# Shaping a nanobody against an ArsR family regulator

The target is an ArsR family transcriptional regulator from Subtercola vilae: MTIPASEVIRAISASAESVSEIVRRTCLRSDEVSETLDELERVGCVSELSVNGDTLYRANRHQISTVTLFGGFPGTT

The starting binder is a nanobody (VHH): QVQLQESGGGLEQPGGSLRLSCATSGVVSTFLASGWYRQAPGKQRELVATFVSNGRTTYADFVEGRFTISRDNAKNTVYLQMNGLRPEDTAVYYCHALANDRSLGGYVLYWGQGTQVTVSS

In silico complex, binder last:
């Protein structure tokens, strides 16, 4: 089973978005979106933020570009 | 096509041990993270442990030092050593991996089929 994590990233590329908005944009299930966001956050590609009591997710475009270019975390030995 | 295959589940007594394995078949461009979730009947899937490609590990609070995640990069296999098993550890354990797959157009989260772990007194 595979989940296109890049589609989740694309859904938040212009602005921070809630899980429900990401669900609408990707047509993935809410649990799939949440799990994908959790994994992306663990690797630093996504950040969680709180706005008026709502949880939104923002893409870290610098980190996404860095791990794509270098095949992982740069500067680690 | 990339697939994850879990093994090592089974029936155990409280205080016992099991070692779960998750083998990756196929080729990915870039590995970022892998780990284990679990789901008991009627409960939500929950994170157990994560291994990030830079070597960092994380564990859920309920693990309480009983489980250890490790990765053998040469075999593309992730392990979960489970010690001090308790009845509440009973669940289906799923491995997952986050990687870049150029044939699929970017980052993909892969899931295995799950392996049953049962701990009964």
């Amino acid at each position: 089973m595979t989940i296109p994590a890049s589609e989740v990233i694309r859904a938040i590329s212009a602005s921070a978005e809630s899980v429900s908005e990401i669900v609408r944009r990707t047509c993935l299930r809410s649990d799939e979106v949440s799990e994908t966001l959790d994994e992306l956050e663990r690797v630093g590609c996504v950040s969680e933020l709180s706005v008026n009591g709502d949880t939104l997710y923002r893409a870290n475009r610098h980190q996404i570009s860095t791990v794509t270019l270098f095949g992982g975390f740069p500067g680690t030995t | 096509q990339v697939q994850l295959q879990e093994s090592g589940g089974g029936l155990e007594q409280p205080g016992g041990s099991l070692r779960l394995s998750c083998a990756t078949s196929g080729v990915v461009s870039t590995f970022l993270a892998s780990g284990w979730y679990r789901q008991a009947p009627g409960k939500q899937r929950e994170l157990v442990a994560t291994f990030v490609s830079n070597g960092r590990t994380t564990y859920a609070d309920f693990v309480e030092g009983r489980f250890t995640i490790s990765r053998d990069n040469a075999k593309n296999t992730v392990y979960l050593q489970m010690n001090g098993l308790r009845p509440e550890d009973t669940a289906v354990y799923y491995c997952h991996a986050l990687a870049n797959d150029r044939s699929l157009g970017g980052y993909v989260l892969y899931w295995g089929q799950g392996t049953q772990v049962t701990v009964s007194s």

The site spans the target's N-terminal strand, a helix carrying E35, E39, R42 and V43, and a C-terminal stretch around V67 and F73. The nanobody's CDR3 pairs with the strand, its framework meets the helix, and CDR1 and CDR2 reach the C-terminal stretch. Numbering is sequential along each chain and follows no antibody scheme.

All structures and binding outcomes here are computed predictions, not measurements. Each step mutates the current lead, the best design so far, and is compared with it.

## The CDRs along the target's strand and helix

What happens with Y110F in CDR3?

Result: Predicted affinity is about the same, and the starting design remains the current lead. Either ring rests against target T2, suggesting that the hydroxyl adds little.

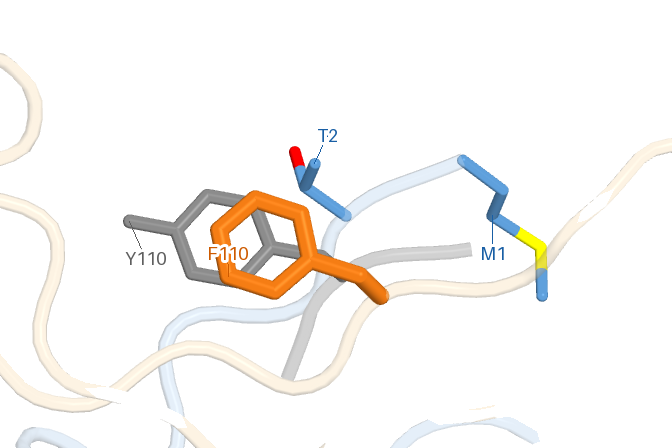
Y110F near target M1 and T2, with the old side chain gray, the new one orange and target residues blue. Here and below, any dashes link polar atoms that lie close in one sampled model; the discussion ignores those that don't recur across predictions.

How does V52F in CDR2 fare?

Result: Predicted binding is weaker. Binder V52 touches target F73, whereas the variant cannot be placed reliably. The ring may be too bulky here.

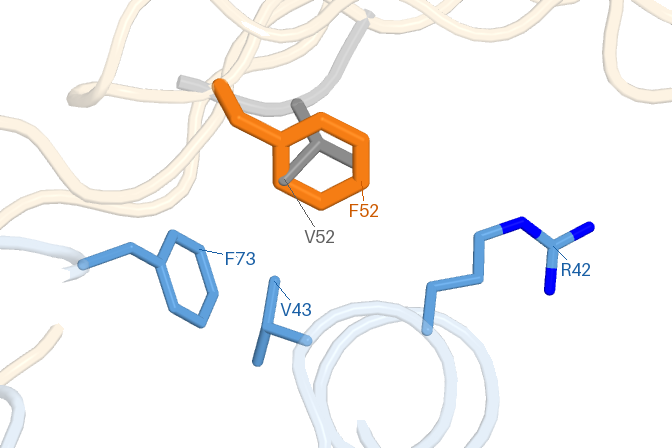
V52F beside target R42, V43 and F73.

What about T30D in CDR1 with L98I in CDR3?

Result: The pair is expected to hurt. Binder T30 lies against target G71, and binder L98 against target E39 and V43. The variant's pose is uncertain, and either the new charge or the altered branching could be responsible.

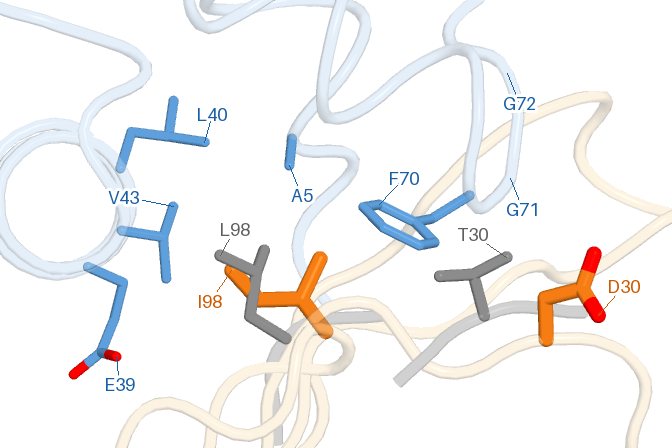
T30D and L98I with target E39, V43 and G71.

What does L98F do alone?

Result: The modelled interaction gets weaker. No dependable pose emerges, but leucine's spot against target E39 and V43 may be too tight for a rigid ring.

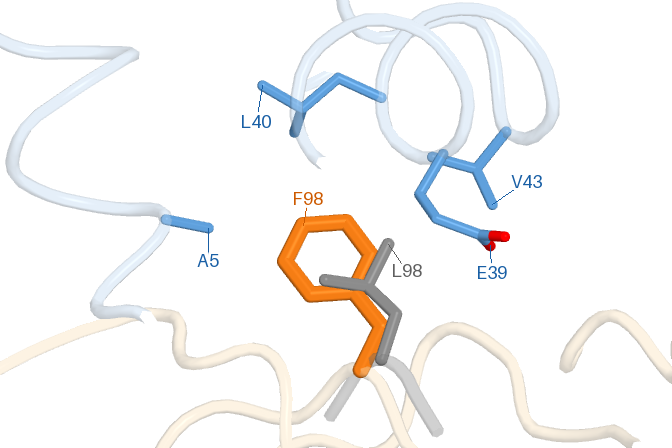
L98F near target E39, L40 and V43.

How does Y110E compare?

Result: Predicted affinity is lower, so the starting design still leads. Glutamate's placement is unclear. Since phenylalanine is tolerated, the contact with target T2 probably suits a ring better than a flexible, charged side chain.

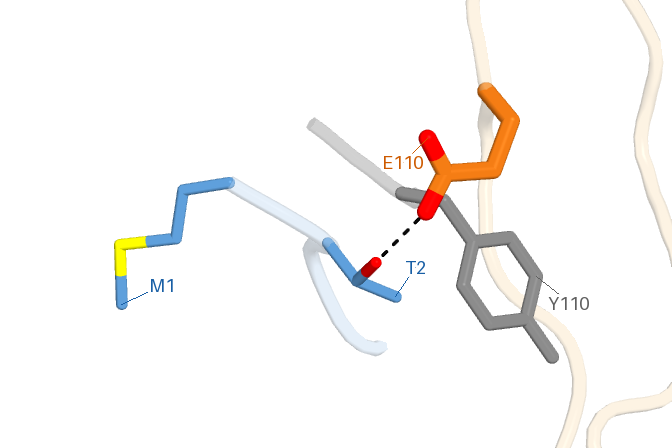
Y110E beside target M1 and T2.

## The loops around target V43 and V67

What follows from S53Y in CDR2?

Result: Predicted binding is much stronger, and this becomes the current lead. Serine only grazes target F73. Tyrosine packs against target V43, V67, G71 and G72 and hydrogen-bonds to Q63, apparently filling a largely nonpolar hollow that offers its hydroxyl a partner.

Nearby contacts shift too. Binder F31 gains packing and a backbone hydrogen bond with target F73, and binder V52 moves from F73 to target R42. Binder N54 and Y107 lose their packing on target F73 and V67, respectively.

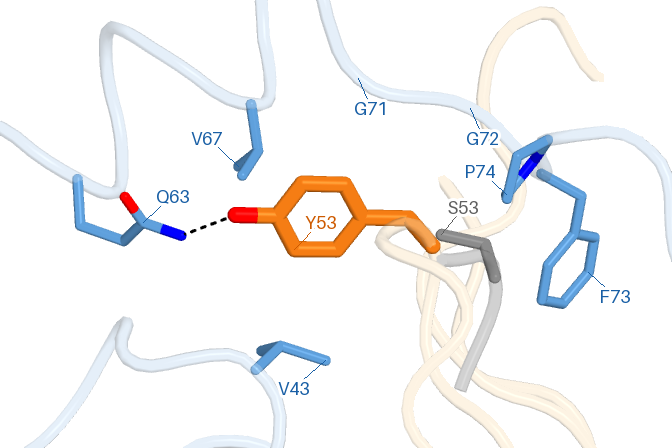
S53Y among target V43, Q63, V67, G71 and G72.

What happens when T30K accompanies Y107D in CDR3?

Result: Predicted affinity is far lower. In the current lead, binder T30 only skims the target, while binder Y107 hydrogen-bonds to target A5, S6 and T68. The variant has no trustworthy pose, and the effects of the two new charges cannot be separated.

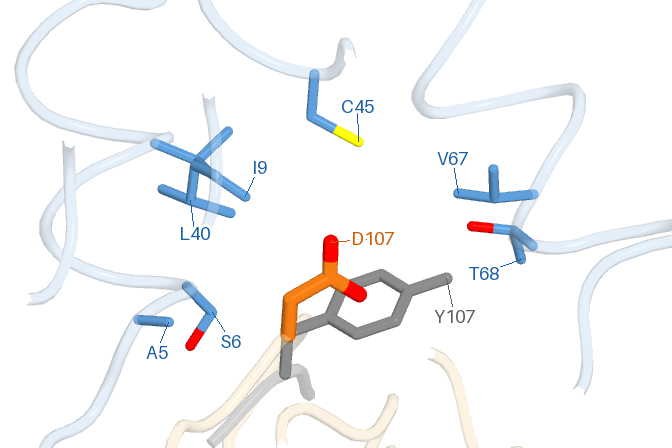
Y107D laid onto the earlier design's pose, near target A5, S6, V67 and T68.

How do V52D and Y53S fare together?

Result: The modelled interaction gets much weaker. Returning to serine undoes the tyrosine's large gain, which could be explanation enough. Aspartate also replaces a valine that sits against target R42 and V43, though the new arrangement is uncertain.

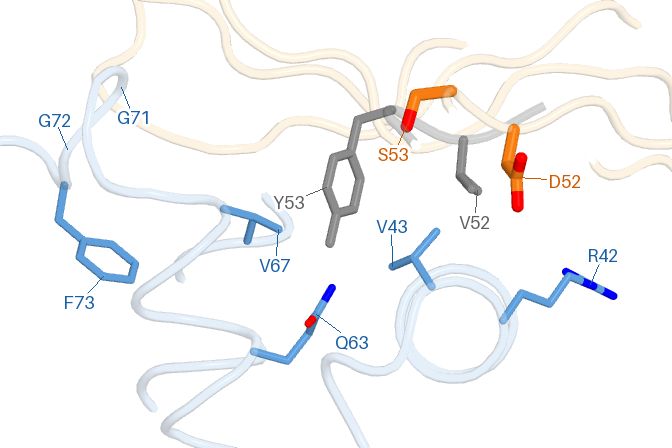
V52D and Y53S near target R42, V43, Q63 and V67.

What about S34E in CDR1 with Y53F?

Result: Predicted binding is weaker. Binder F53 keeps the ring's packing but lacks the hydrogen bond to target Q63, while binder E34, like serine, hardly reaches target F73. Binder L32 and R71 also lose packing on target V43 and F73, respectively. The missing hydroxyl is a plausible cause, but the added charge may contribute.

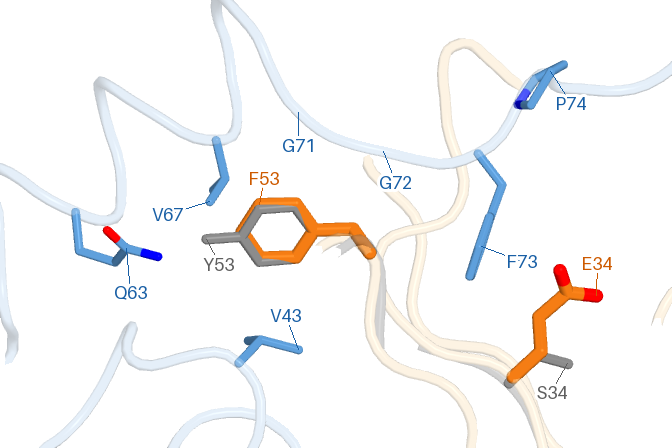
S34E and Y53F with target V43, Q63, V67 and F73.

What is the effect of T30S with F51L in CDR2?

Result: Predicted affinity is essentially unchanged, and neither mutation is kept. Binder position 30 still only brushes the target, and leucine takes over the ring's contact with target F73. Elsewhere, binder L109 gains some packing while L32 and L98 lose some.

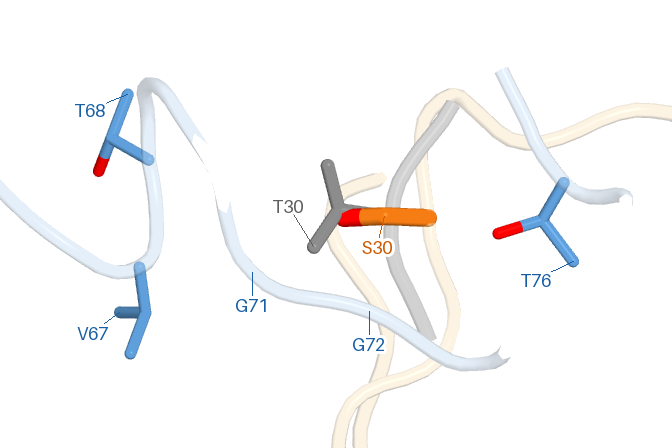
T30S near target G71, G72 and T76.

How does Y53D fare?

Result: It is expected to hurt badly. The variant cannot be positioned with confidence, and a short, charged side chain seems a poor substitute for a ring against target V43 and V67.

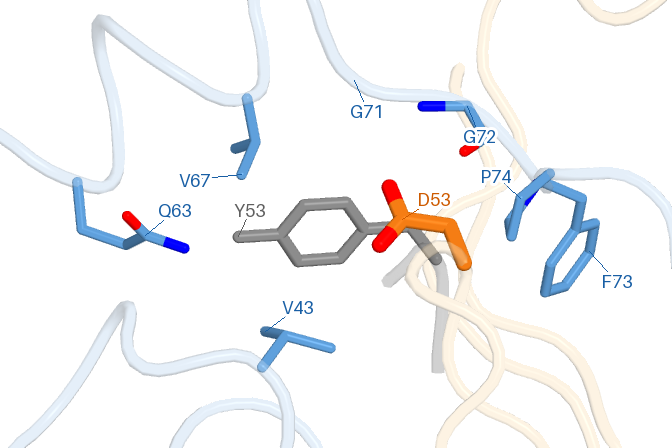
Y53D laid onto the earlier design's pose, near target V43, Q63 and V67.

## The flanks and centre of the site

What does F31Y in CDR1 do?

Result: Predicted binding holds about level, so phenylalanine stays. Tyrosine preserves the packing and backbone hydrogen bond with target F73 and also reaches P74 and G75. Touching more of this loop brings no evident benefit.

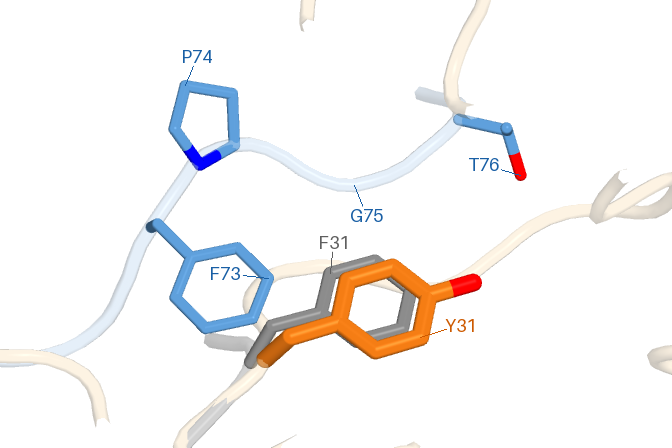
F31Y beside target F73, P74 and G75.

What about L109V in CDR3?

Result: Predicted affinity is much lower. The backbone hydrogen bond to target I3 survives, but the side chain's packing on target I3 and E39 disappears. Binder L32 and L98 lose contacts on the helix as well. Valine is probably too short to bridge strand and helix.

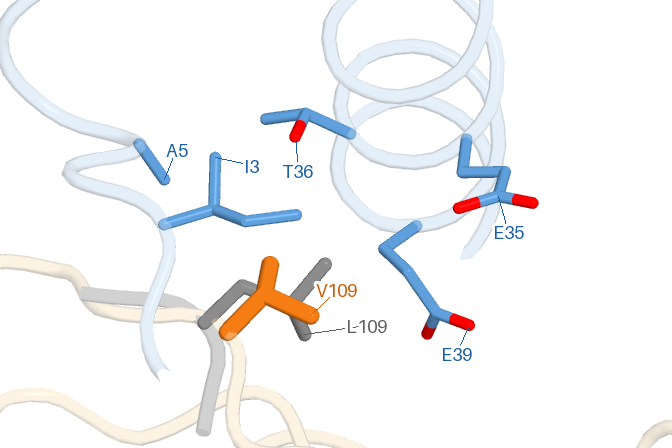
L109V with target I3, T36 and E39.

How does Y53R compare?

Result: The modelled interaction gets far weaker. Arginine is long and can donate hydrogen bonds, yet it yields no reliable pose. As with aspartate, charge seems unwelcome where tyrosine meets target V43 and V67.

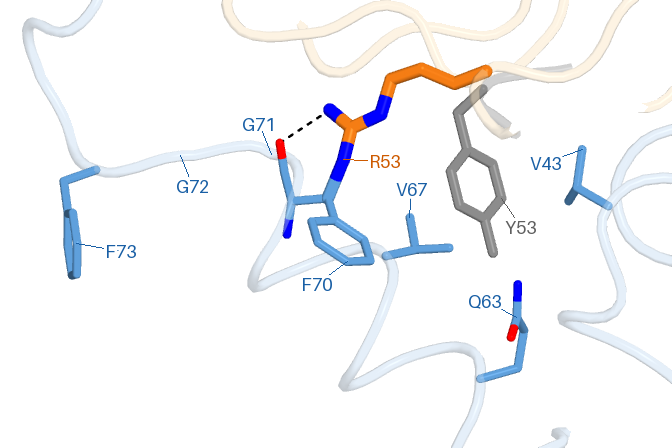
Y53R near target V43, Q63 and V67.

## The surface from target T68 to F73

What happens with T30F plus G105N in CDR3?

Result: Predicted binding is stronger, and both mutations join the current lead. Binder F30 settles against target V67, T68, G71 and G72, which threonine only skimmed. Binder N105 has no consistent contact, where glycine grazed target S6. Elsewhere, binder R71 gains a hydrogen bond to the backbone of target P74, and binder L98 leaves target L40. The ring's packing is a plausible explanation, but neither mutation is tested alone.

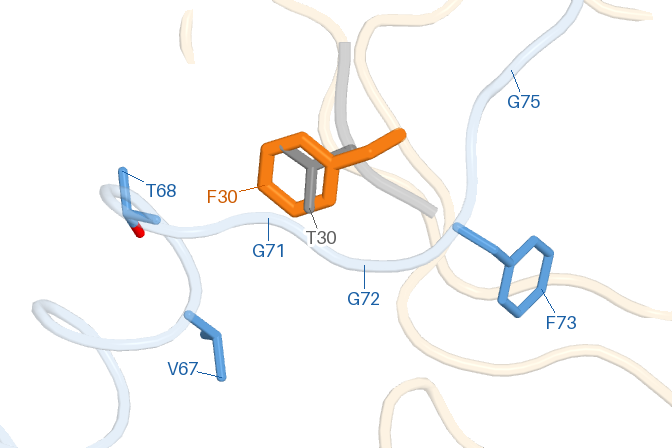
T30F with target V67, T68, G71 and G72.

What does Y107L do?

Result: Predicted affinity is higher, making this the current lead. Leucine gives up tyrosine's hydrogen bonds to target T68 and packs against V67 and T68 instead. Its backbone stays paired with target A5 and S6 and adds a hydrogen bond to S6. A compact nonpolar side chain may simply fit better here.

Binder F30 and Y53 now touch target F73, while binder F31 loses its backbone hydrogen bond to that residue.

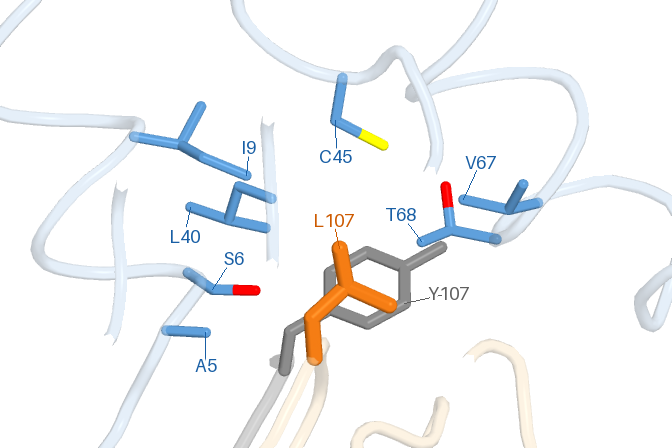
Y107L among target A5, S6, V67 and T68.

How does N100E in CDR3 fare?

Result: The modelled interaction gets weaker. Asparagine lies against target T68 and hydrogen-bonds to its backbone, whereas glutamate shifts to target G71 and G72. Binder F30 and Y53 also lose packing. Glutamate lacks the amide's hydrogen-bond donor, which may explain the difference.

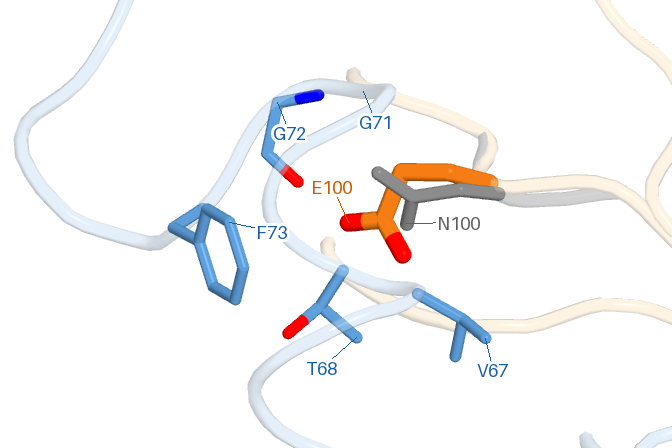
N100E near target T68, G71 and G72.

What is the effect of F31N?

Result: It is expected to hurt. Neither side chain touches the target steadily at this stage, so direct contacts do not explain it. Binder F30 and Y53 both lose target F73, hinting that the ring at position 31 supports its neighbours.

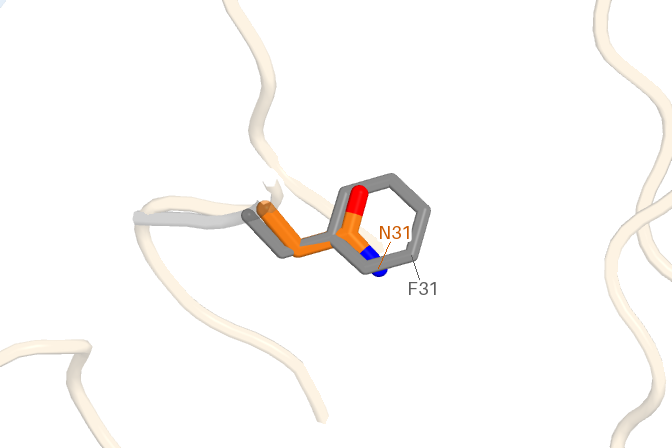
F31N, with no target residue close enough to be drawn.

What about Y53I?

Result: Predicted binding is weaker, and tyrosine stays. Isoleucine makes no lasting contact, giving up the packing on target V43 and F73 and the hydrogen bond to Q63. Being hydrophobic is apparently not enough here.

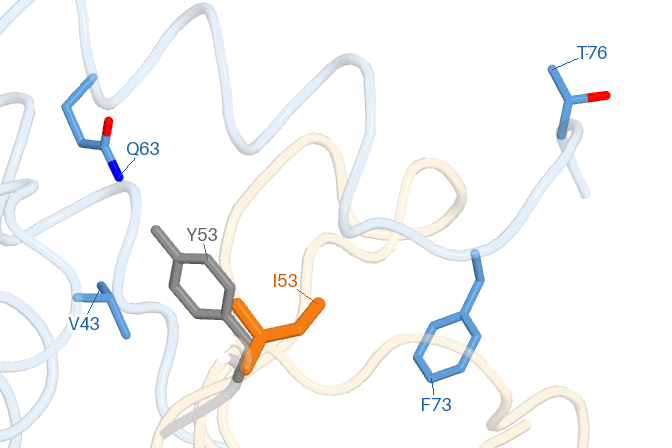
Y53I near target V43, Q63 and F73.

## The whole interface

The best design carries T30F, S53Y, G105N and Y107L. Its predicted binding is far stronger than the starting design's, and its interface is modelled with moderate confidence.

Its sequence is: QVQLQESGGGLEQPGGSLRLSCATSGVVSFFLASGWYRQAPGKQRELVATFVYNGRTTYADFVEGRFTISRDNAKNTVYLQMNGLRPEDTAVYYCHALANDRSLNGLVLYWGQGTQVTVSS

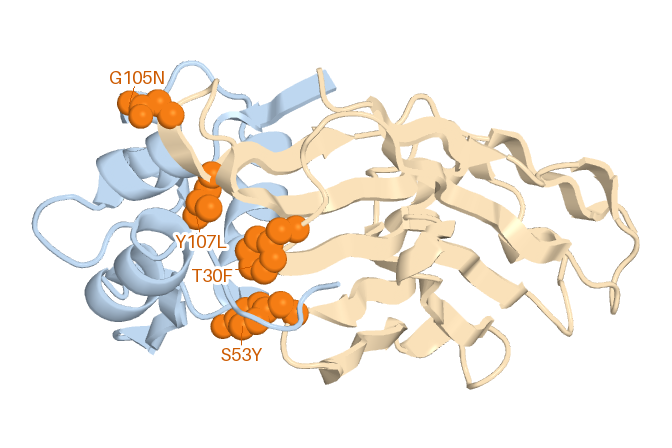
The final complex, with the target pale blue, the binder pale orange and side chains that differ from the start as orange spheres.

## What this target wants from a binder

Above all, the predictions favor tyrosine at binder position 53, with its ring against target V43 and its hydroxyl reaching target Q63. In CDR3, they favor backbone pairing with the target's N-terminus and leucines at 107 and 109, which reach target V67 and E39, respectively. Binder N100 supplies a hydrogen bond to target T68. Phenylalanine at 30 is favored in combination with N105, and either phenylalanine or tyrosine serves at 31 and 110.

The charged helix keeps polar partners, with binder R45 meeting target E35, binder Y37 and H96 meeting target E39, and binder R56 meeting the backbone of target R42. No step tests those binder positions.

The predictions argue against charge at binder position 53, glutamate at 100 or 110, phenylalanine at 52 or 98, asparagine at 31 and shortening 109 to valine. Overall, they favor well-fitted nonpolar side chains, with polar groups where the target offers a partner.